Designing a minibinder for archaeal ribosomal protein uL30

The target is uL30, a protein of the large ribosomal subunit in Archaea. The site of interest is a patch of loop, strand and helix that is rich in positively charged side chains.

The target sequence is: MAYAVIRIRGRVGVRRDIADTLKMLRLHKVNHCVIIPETETFKGMLQKVKDYVTWGEIDKDTLVKLILKRGRLPGNKKVNPEIIKELTGMDVEELAEKIINGEIKLKETPLKPVFRLHPPRKGFERGGIKKPFSVGGALGYRGEKINELLEKMM

The starting binder, a helical protein of 80 residues, is: DLYRRMVRLLYEKMEAFRERLRAIRPSESAKSQFRDAYYDMKNEYEDLADKLPPHERRRLRIIYRREMREATREFVERMQ

Co-folded model of the target and the binder:
């Protein structure tokens, strides 16, 4: 299983240890998204940054859309199914499946390891970006609801 | 000179952005297409600005805001 992690709060007033963890996750700017494996190490990192990000289990269909719509090569070059097949030897669906099950890391592909998303259509949850998802806000673990949010941000 | 190169690149990307906007036909999807183009251009601008020190970044932002405002106005007028 893999997490999609989206940074939703900015850098002002961020403690150094939190900023370092966001940097290690490659989450330098608001609306950046990374795909990470569901490991105890990454779960620990996510708990440290939980007040700045939201995350959940990305499914294959969503990852395919994300790669095709927001995927970029060096120089911010867009991708399409033919380019993905040429560069990886796989259809985009097979590539997404292997990323989700941990057979391939996104950084091992020619794709840039960070997806730059658009702000979500219709905004975040009504509780805002300073409250956790569990109480109606945008922050923290949201499980499979991450896929709905990604659809709004791609 | 890095700043001059970033300004040149910004104008090139703004022209491509304007061409993208000109290709948008009046339709139910025109607003969605504009939104996509707008945020793609904003991301391009941020990449250029991030390569500059703060003083030059501020100067580039002035150019970007002016060009974006003008391109947006042209699009809105054409959709009317």

The binder meets the site with its second helix. At one end, its S32, R35, D36 and Y39 lie against the target's H118, P119 and R121. In the middle, its D40 pairs with target R70 and its N43 rests on target R116. Further along, its D47 reaches target N76 and R116, and its D50 pairs with target K29.

Every effect described here rests on a model's rating of a predicted interface, so structures and outcomes alike are computed, not measured. Each round changes the best binder so far, called the parent.

1. What follows from E to A at position 15, K to E at position 31 and H to Y at position 55? The variant is predicted to bind worse, and the starting design remains the parent. The changes fall in the first, second and third helices respectively, and none of these positions holds a lasting contact with the target before or after. The contacts do not explain the loss.

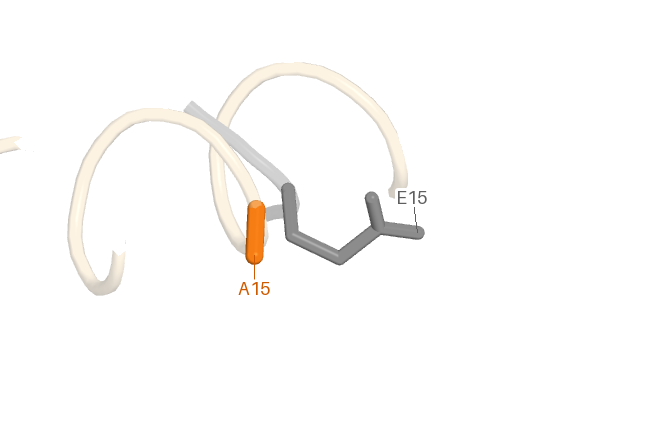
E to A at position 15 is shown with the old side chain gray and the new one orange; target residues, blue in close-ups, are too distant to appear here. These views use one predicted model apiece and draw its polar contacts as dashes; the text follows the consensus of the predictions, so the two can differ.

2. What does E to N at position 44, in the second helix, do? It is expected to hurt. Both side chains only graze target N76, but the backbone of neighbouring binder N43 loses its hydrogen bond to target R116. Removing a negative charge beside a positive surface may also contribute.

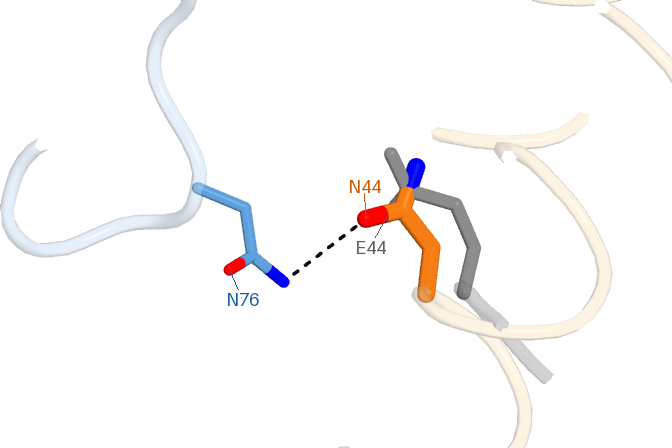
E to N at position 44 is shown with target N76.

3. How does D to N at position 40 fare? The modelled interface deteriorates sharply. The aspartate forms a salt bridge with target R70 and a hydrogen bond with target H118, whereas the variant cannot be placed on the target with confidence. Asparagine has nearly the same shape but is neutral, which suggests that the charge matters here.

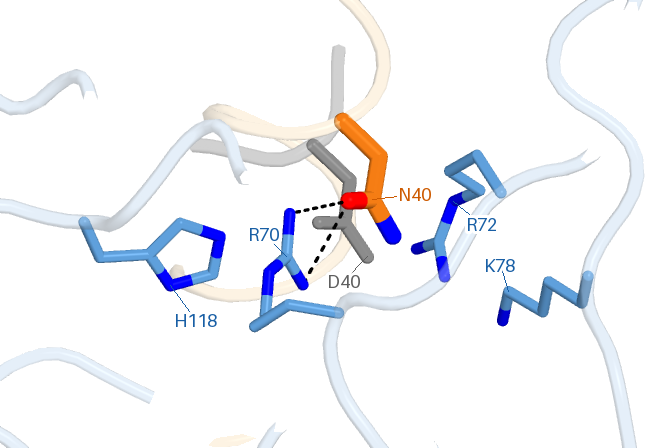
D to N at position 40 is shown among target R70, R72, K78 and H118.

4. What about Y to F at position 39 together with D to Y at position 40? This pair is predicted to bind far worse, and no reliable arrangement emerges. In the parent, binder Y39 lies against target H118 and P119. Phenylalanine keeps that ring, while tyrosine at position 40 replaces a charge with bulk. The previous round makes position 40 the likelier cause, though this round cannot separate the two.

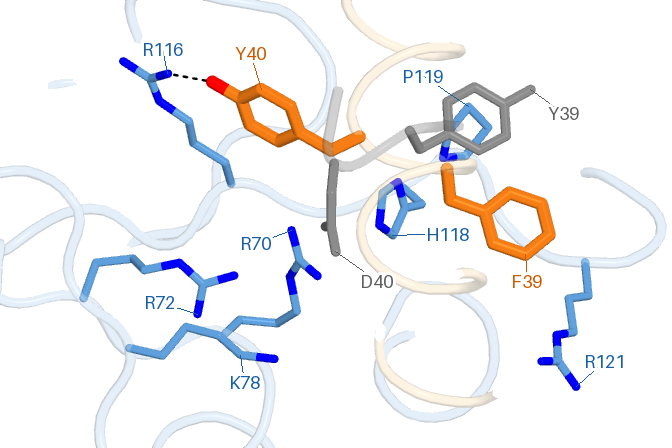
Y to F at position 39 and D to Y at position 40 are shown with target residues including R70, H118 and P119.

5. What comes of R to Y at position 35 and E to R at position 44? They are expected to hurt badly, leaving the binder's placement uncertain. Binder R35 normally donates a hydrogen bond to the backbone of target P119 and leans on target R121 despite their shared charge. Tyrosine may be unable to copy that geometry, and position 44 turns positive near a positive surface. Either could be responsible.

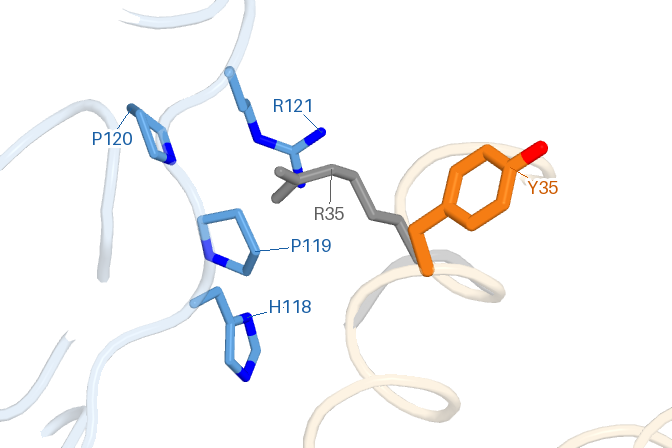
R to Y at position 35 is overlaid on the parent's pose beside target H118, P119, P120 and R121.

6. And if the changes are S to R at position 32, R to H at position 35 and E to I at position 46? Predicted binding is much worse, with no trustworthy pose. In the parent, binder S32 hydrogen bonds to target R121, and binder E46 only brushes target K29. Arginine at position 32 might repel target R121, and histidine may be too short to reach the backbone of target P119, but neither idea is tested alone.

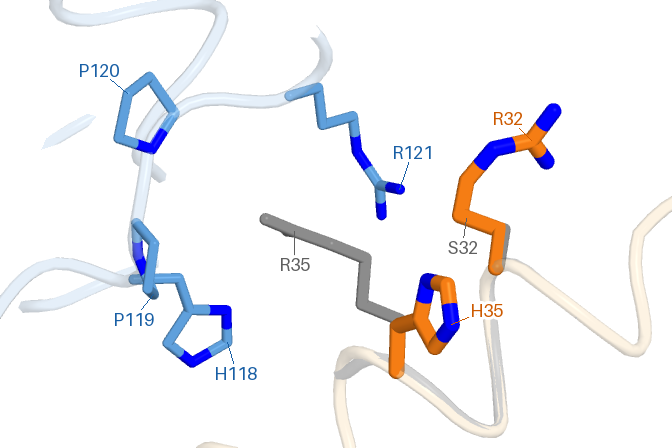
S to R at position 32 and R to H at position 35 are overlaid on the parent's pose near target H118 through R121.

7. Where do Y to Q at position 39 and D to E at position 47 lead? The modelled interface deteriorates severely, and the binder finds no dependable position. Glutamine removes the ring that covers target H118 and P119. Glutamate keeps the charge of binder D47, but its extra carbon could misalign the hydrogen bond to target N76 and the salt bridge to target R116.

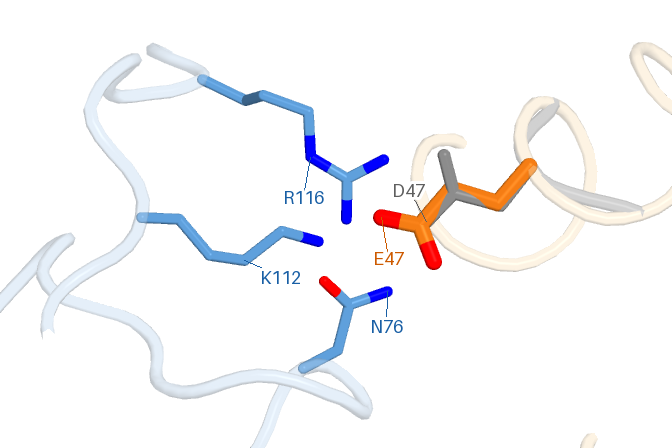
D to E at position 47 is overlaid on the parent's pose with target N76, K112 and R116.

8. What happens with E to A at position 12, S to E at position 32 and N to Y at position 43? The variant is predicted to bind better and becomes the parent. Binder E32 makes a salt bridge to target R121 where serine made a hydrogen bond. Binder Y43 still rests on target R116, and its hydrogen bond now goes to the backbone of target L117. Position 12 has no lasting contact either way. Nearby, binder R35 engages target H118, binder D36 largely lets go of target H118 and R121, and binder D40 trades its bond to target H118 for a salt bridge with target R72. The new charge pair and the ring are both plausible contributors, but the credit cannot be divided.

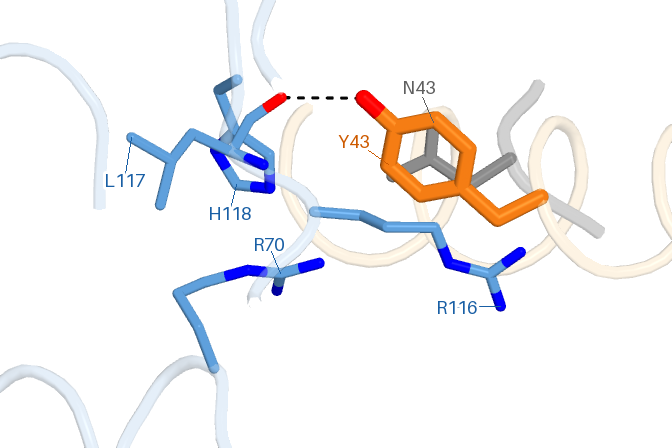
N to Y at position 43 is shown with target R70, R116, L117 and H118.

9. How does this parent respond to D to H at position 36 and Y to W at position 39? The changes are expected to hurt greatly. Binder H36 presses on target H118 and hydrogen bonds to it, where aspartate hardly reached, and W39 covers target H118 and P119 as tyrosine did. Binder D40 also regains its bond to target H118, but binder R35 loses its hold on that residue. The larger rings may crowd the arginine out, so added contacts need not mean a better interface.

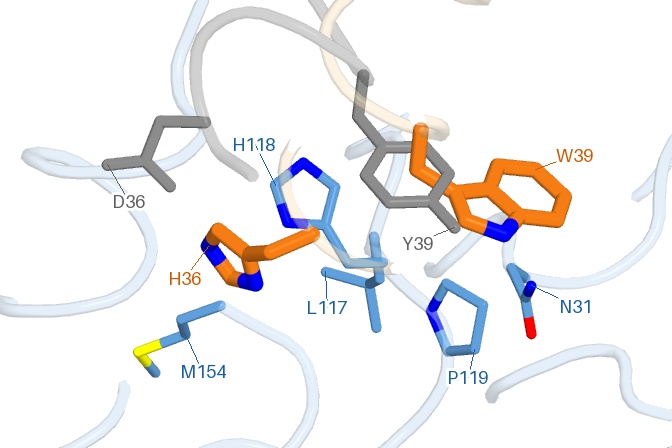
D to H at position 36 and Y to W at position 39 are shown with target N31, L117, H118, P119 and M154.

10. What does Y to W at position 43 do on its own? The modelled interface improves, and the change is carried forward. Tryptophan gives up the hydrogen bond to target L117, but spreads across target R116, L117 and H118, while its backbone bonds to R116. This fit apparently outweighs the loss of the salt bridge between binder D40 and target R70.

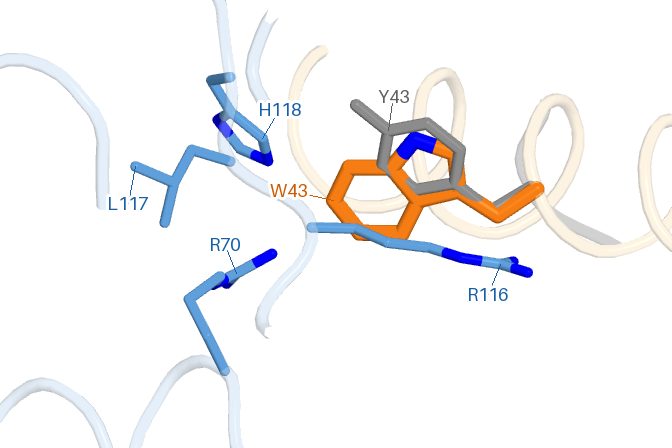
Y to W at position 43 is shown against target R70, R116, L117 and H118.

11. What is the effect of D to M at position 40, D to P at position 47 and D to V at position 50? The variant is predicted to bind far worse and cannot be docked with any certainty. In the parent, these aspartates pair with target R72 and K78, with R116, and with K29, respectively. All their charges disappear, and proline may also distort the helix.

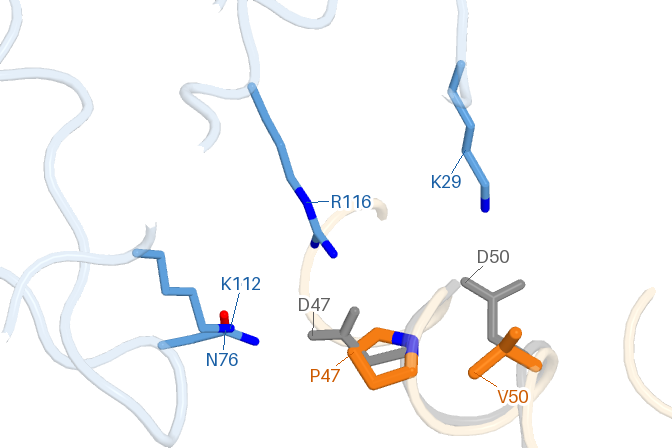
D to P at position 47 and D to V at position 50 are overlaid on the parent's pose with target K29, N76, K112 and R116.

12. How about R to M at position 35 with D to E at position 50? The modelled interface deteriorates markedly. Methionine keeps none of the arginine's contacts with target H118 and P119, and glutamate does not maintain the salt bridge to target K29 despite its charge. Binder W43 shifts from target H118 to R70, and binder D36 and D40 pair with target K69 and R70. The helix seems to settle differently once contacts at both ends are lost.

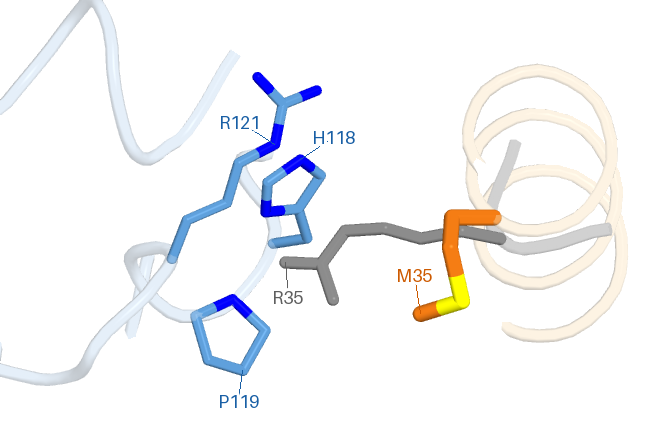
R to M at position 35 is shown with target H118, P119 and R121.

13. What do Y to I at position 39 and D to Y at position 50 bring? They are expected to hurt a great deal. Isoleucine still touches target H118 but no longer P119, and the new tyrosine loses the link to target K29. Binder W43 also comes away from target H118. A branched side chain may be a poor substitute for a flat ring, although the lost salt bridge could matter as much.

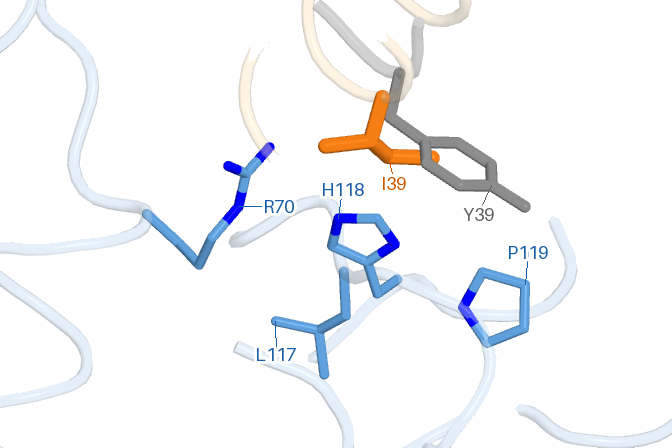
Y to I at position 39 is shown with target R70, L117, H118 and P119.

14. What if the only change is D to L at position 40? The variant is predicted to bind worse. Leucine makes no lasting contact where aspartate paired with target R72 and K78, and binder E44 loses a hydrogen bond to target N76. Again the charge appears important. The penalty is milder than in round 3, perhaps because this parent has more support elsewhere.

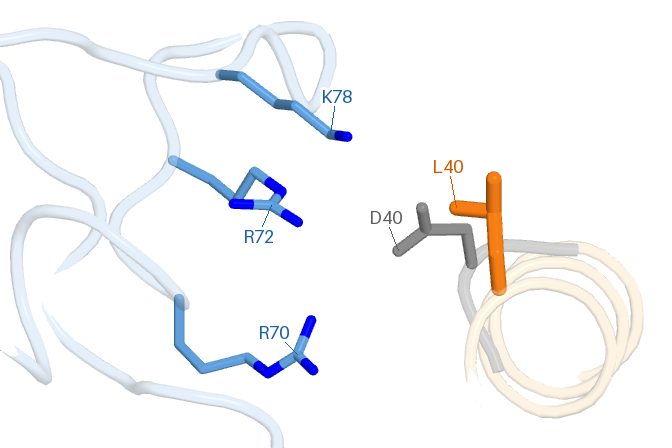
D to L at position 40 is shown with target R70, R72 and K78.

15. How do R to E at position 25 and W to F at position 43 fare together? They are expected to help, and both pass into the new parent. Phenylalanine keeps the backbone hydrogen bond to target R116 and lies against R116 and H118, though no longer L117. Binder D36 loses a salt bridge to target R70, and position 25, in a loop, has no lasting contact before or after. The contacts do not account for the gain. The smaller ring may fit more easily, or a more negative binder may suit this positive site.

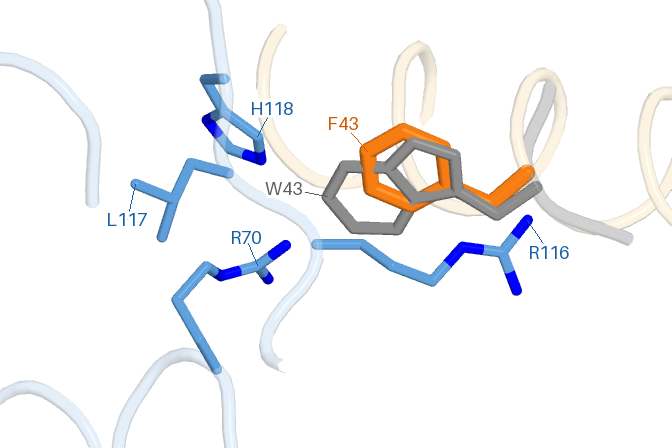
W to F at position 43 is shown with target R70, R116, L117 and H118.

16. What results from E to H at position 32? The modelled interface deteriorates. The salt bridge to target R121 disappears with nothing in its place, and binder R35 no longer leans on that residue. The glutamate probably both holds target R121 and offsets the repulsion between the two arginines.

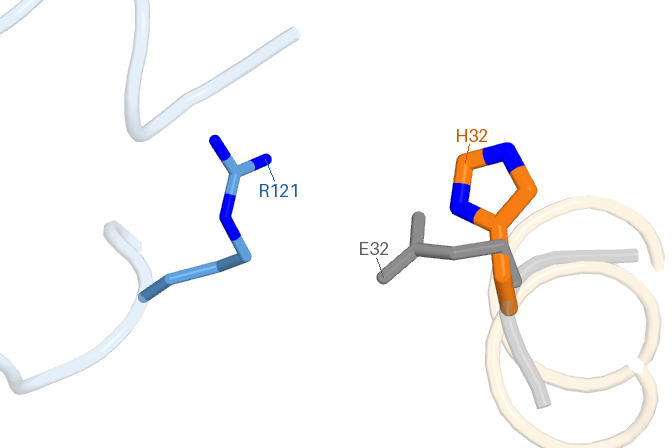
E to H at position 32 is shown with target R121.

17. What about R to F at position 35 combined with D to E at position 47? The variant is predicted to bind much worse, with no credible pose. A phenylalanine side chain cannot supply the arginine's hydrogen bonds to target H118 and P119, and the longer acid may fit target N76 and R116 poorly. As in round 7, the glutamate arrives with another change, so its own effect is unknown.

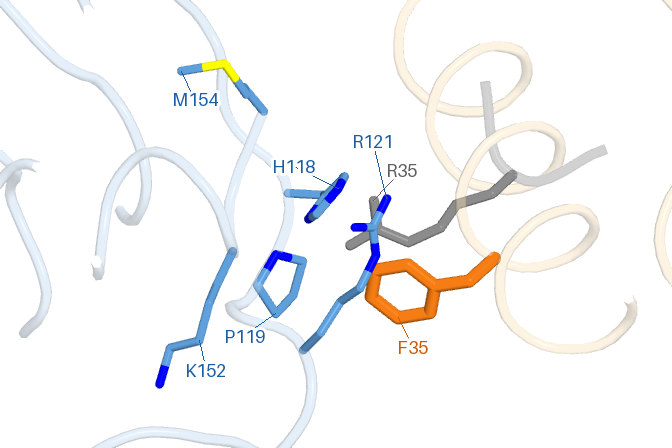
R to F at position 35 is shown with target H118, P119, R121, K152 and M154.

18. What follows from L to K at position 9 and V to R at position 76? Predicted binding is essentially unchanged, and the parent is kept. These positions, in the first and third helices, make no lasting contact with the target in either form, which is consistent with the neutral result.

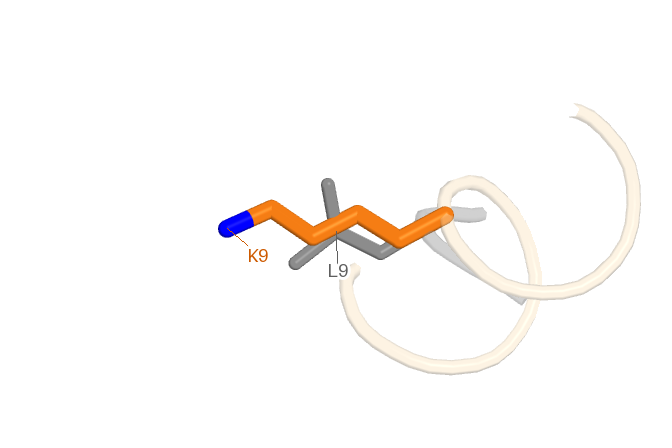
L to K at position 9 is shown, with no target residue near enough to draw.

The best design overall comes from round 15. It has a confidently modelled interface and is predicted to bind far better than the start. It carries E to A at position 12, R to E at position 25, S to E at position 32 and N to F at position 43.

Its sequence is: DLYRRMVRLLYAKMEAFRERLRAIEPSESAKEQFRDAYYDMKFEYEDLADKLPPHERRRLRIIYRREMREATREFVERMQ

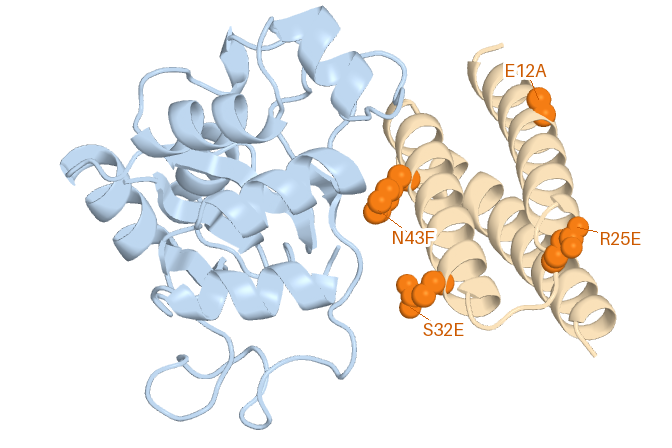
The whole final complex is shown with the target pale blue, the binder pale orange and the side chains that differ from the start as orange spheres.

What, then, does this target want from a binder? The predictions favor a helix that presents aromatic rings among well-placed acids. Tyrosine at binder position 39 covers target H118 and P119, and a ring at position 43 covers target R116 and H118. There, tryptophan does better than tyrosine, while phenylalanine appears in the best design but is never tested alone. Among the acids, single changes support glutamate at position 32 for target R121, aspartate at position 40 for target R70, R72 and K78, and glutamate at position 44 beside target N76.

The predictions also favor keeping binder R35 for its hydrogen bonds to target H118 and the P119 backbone, binder D47 for target N76 and R116, and binder D50 for target K29. These residues, like binder Y39, are changed only in combination, so their individual worth is less certain. The changes to avoid are those that neutralize the acids at positions 32, 40 or 44 and, more tentatively, those that replace or lengthen the aspartates at 47 and 50, remove the arginine at 35, or crowd target H118 with larger rings at 36 and 39.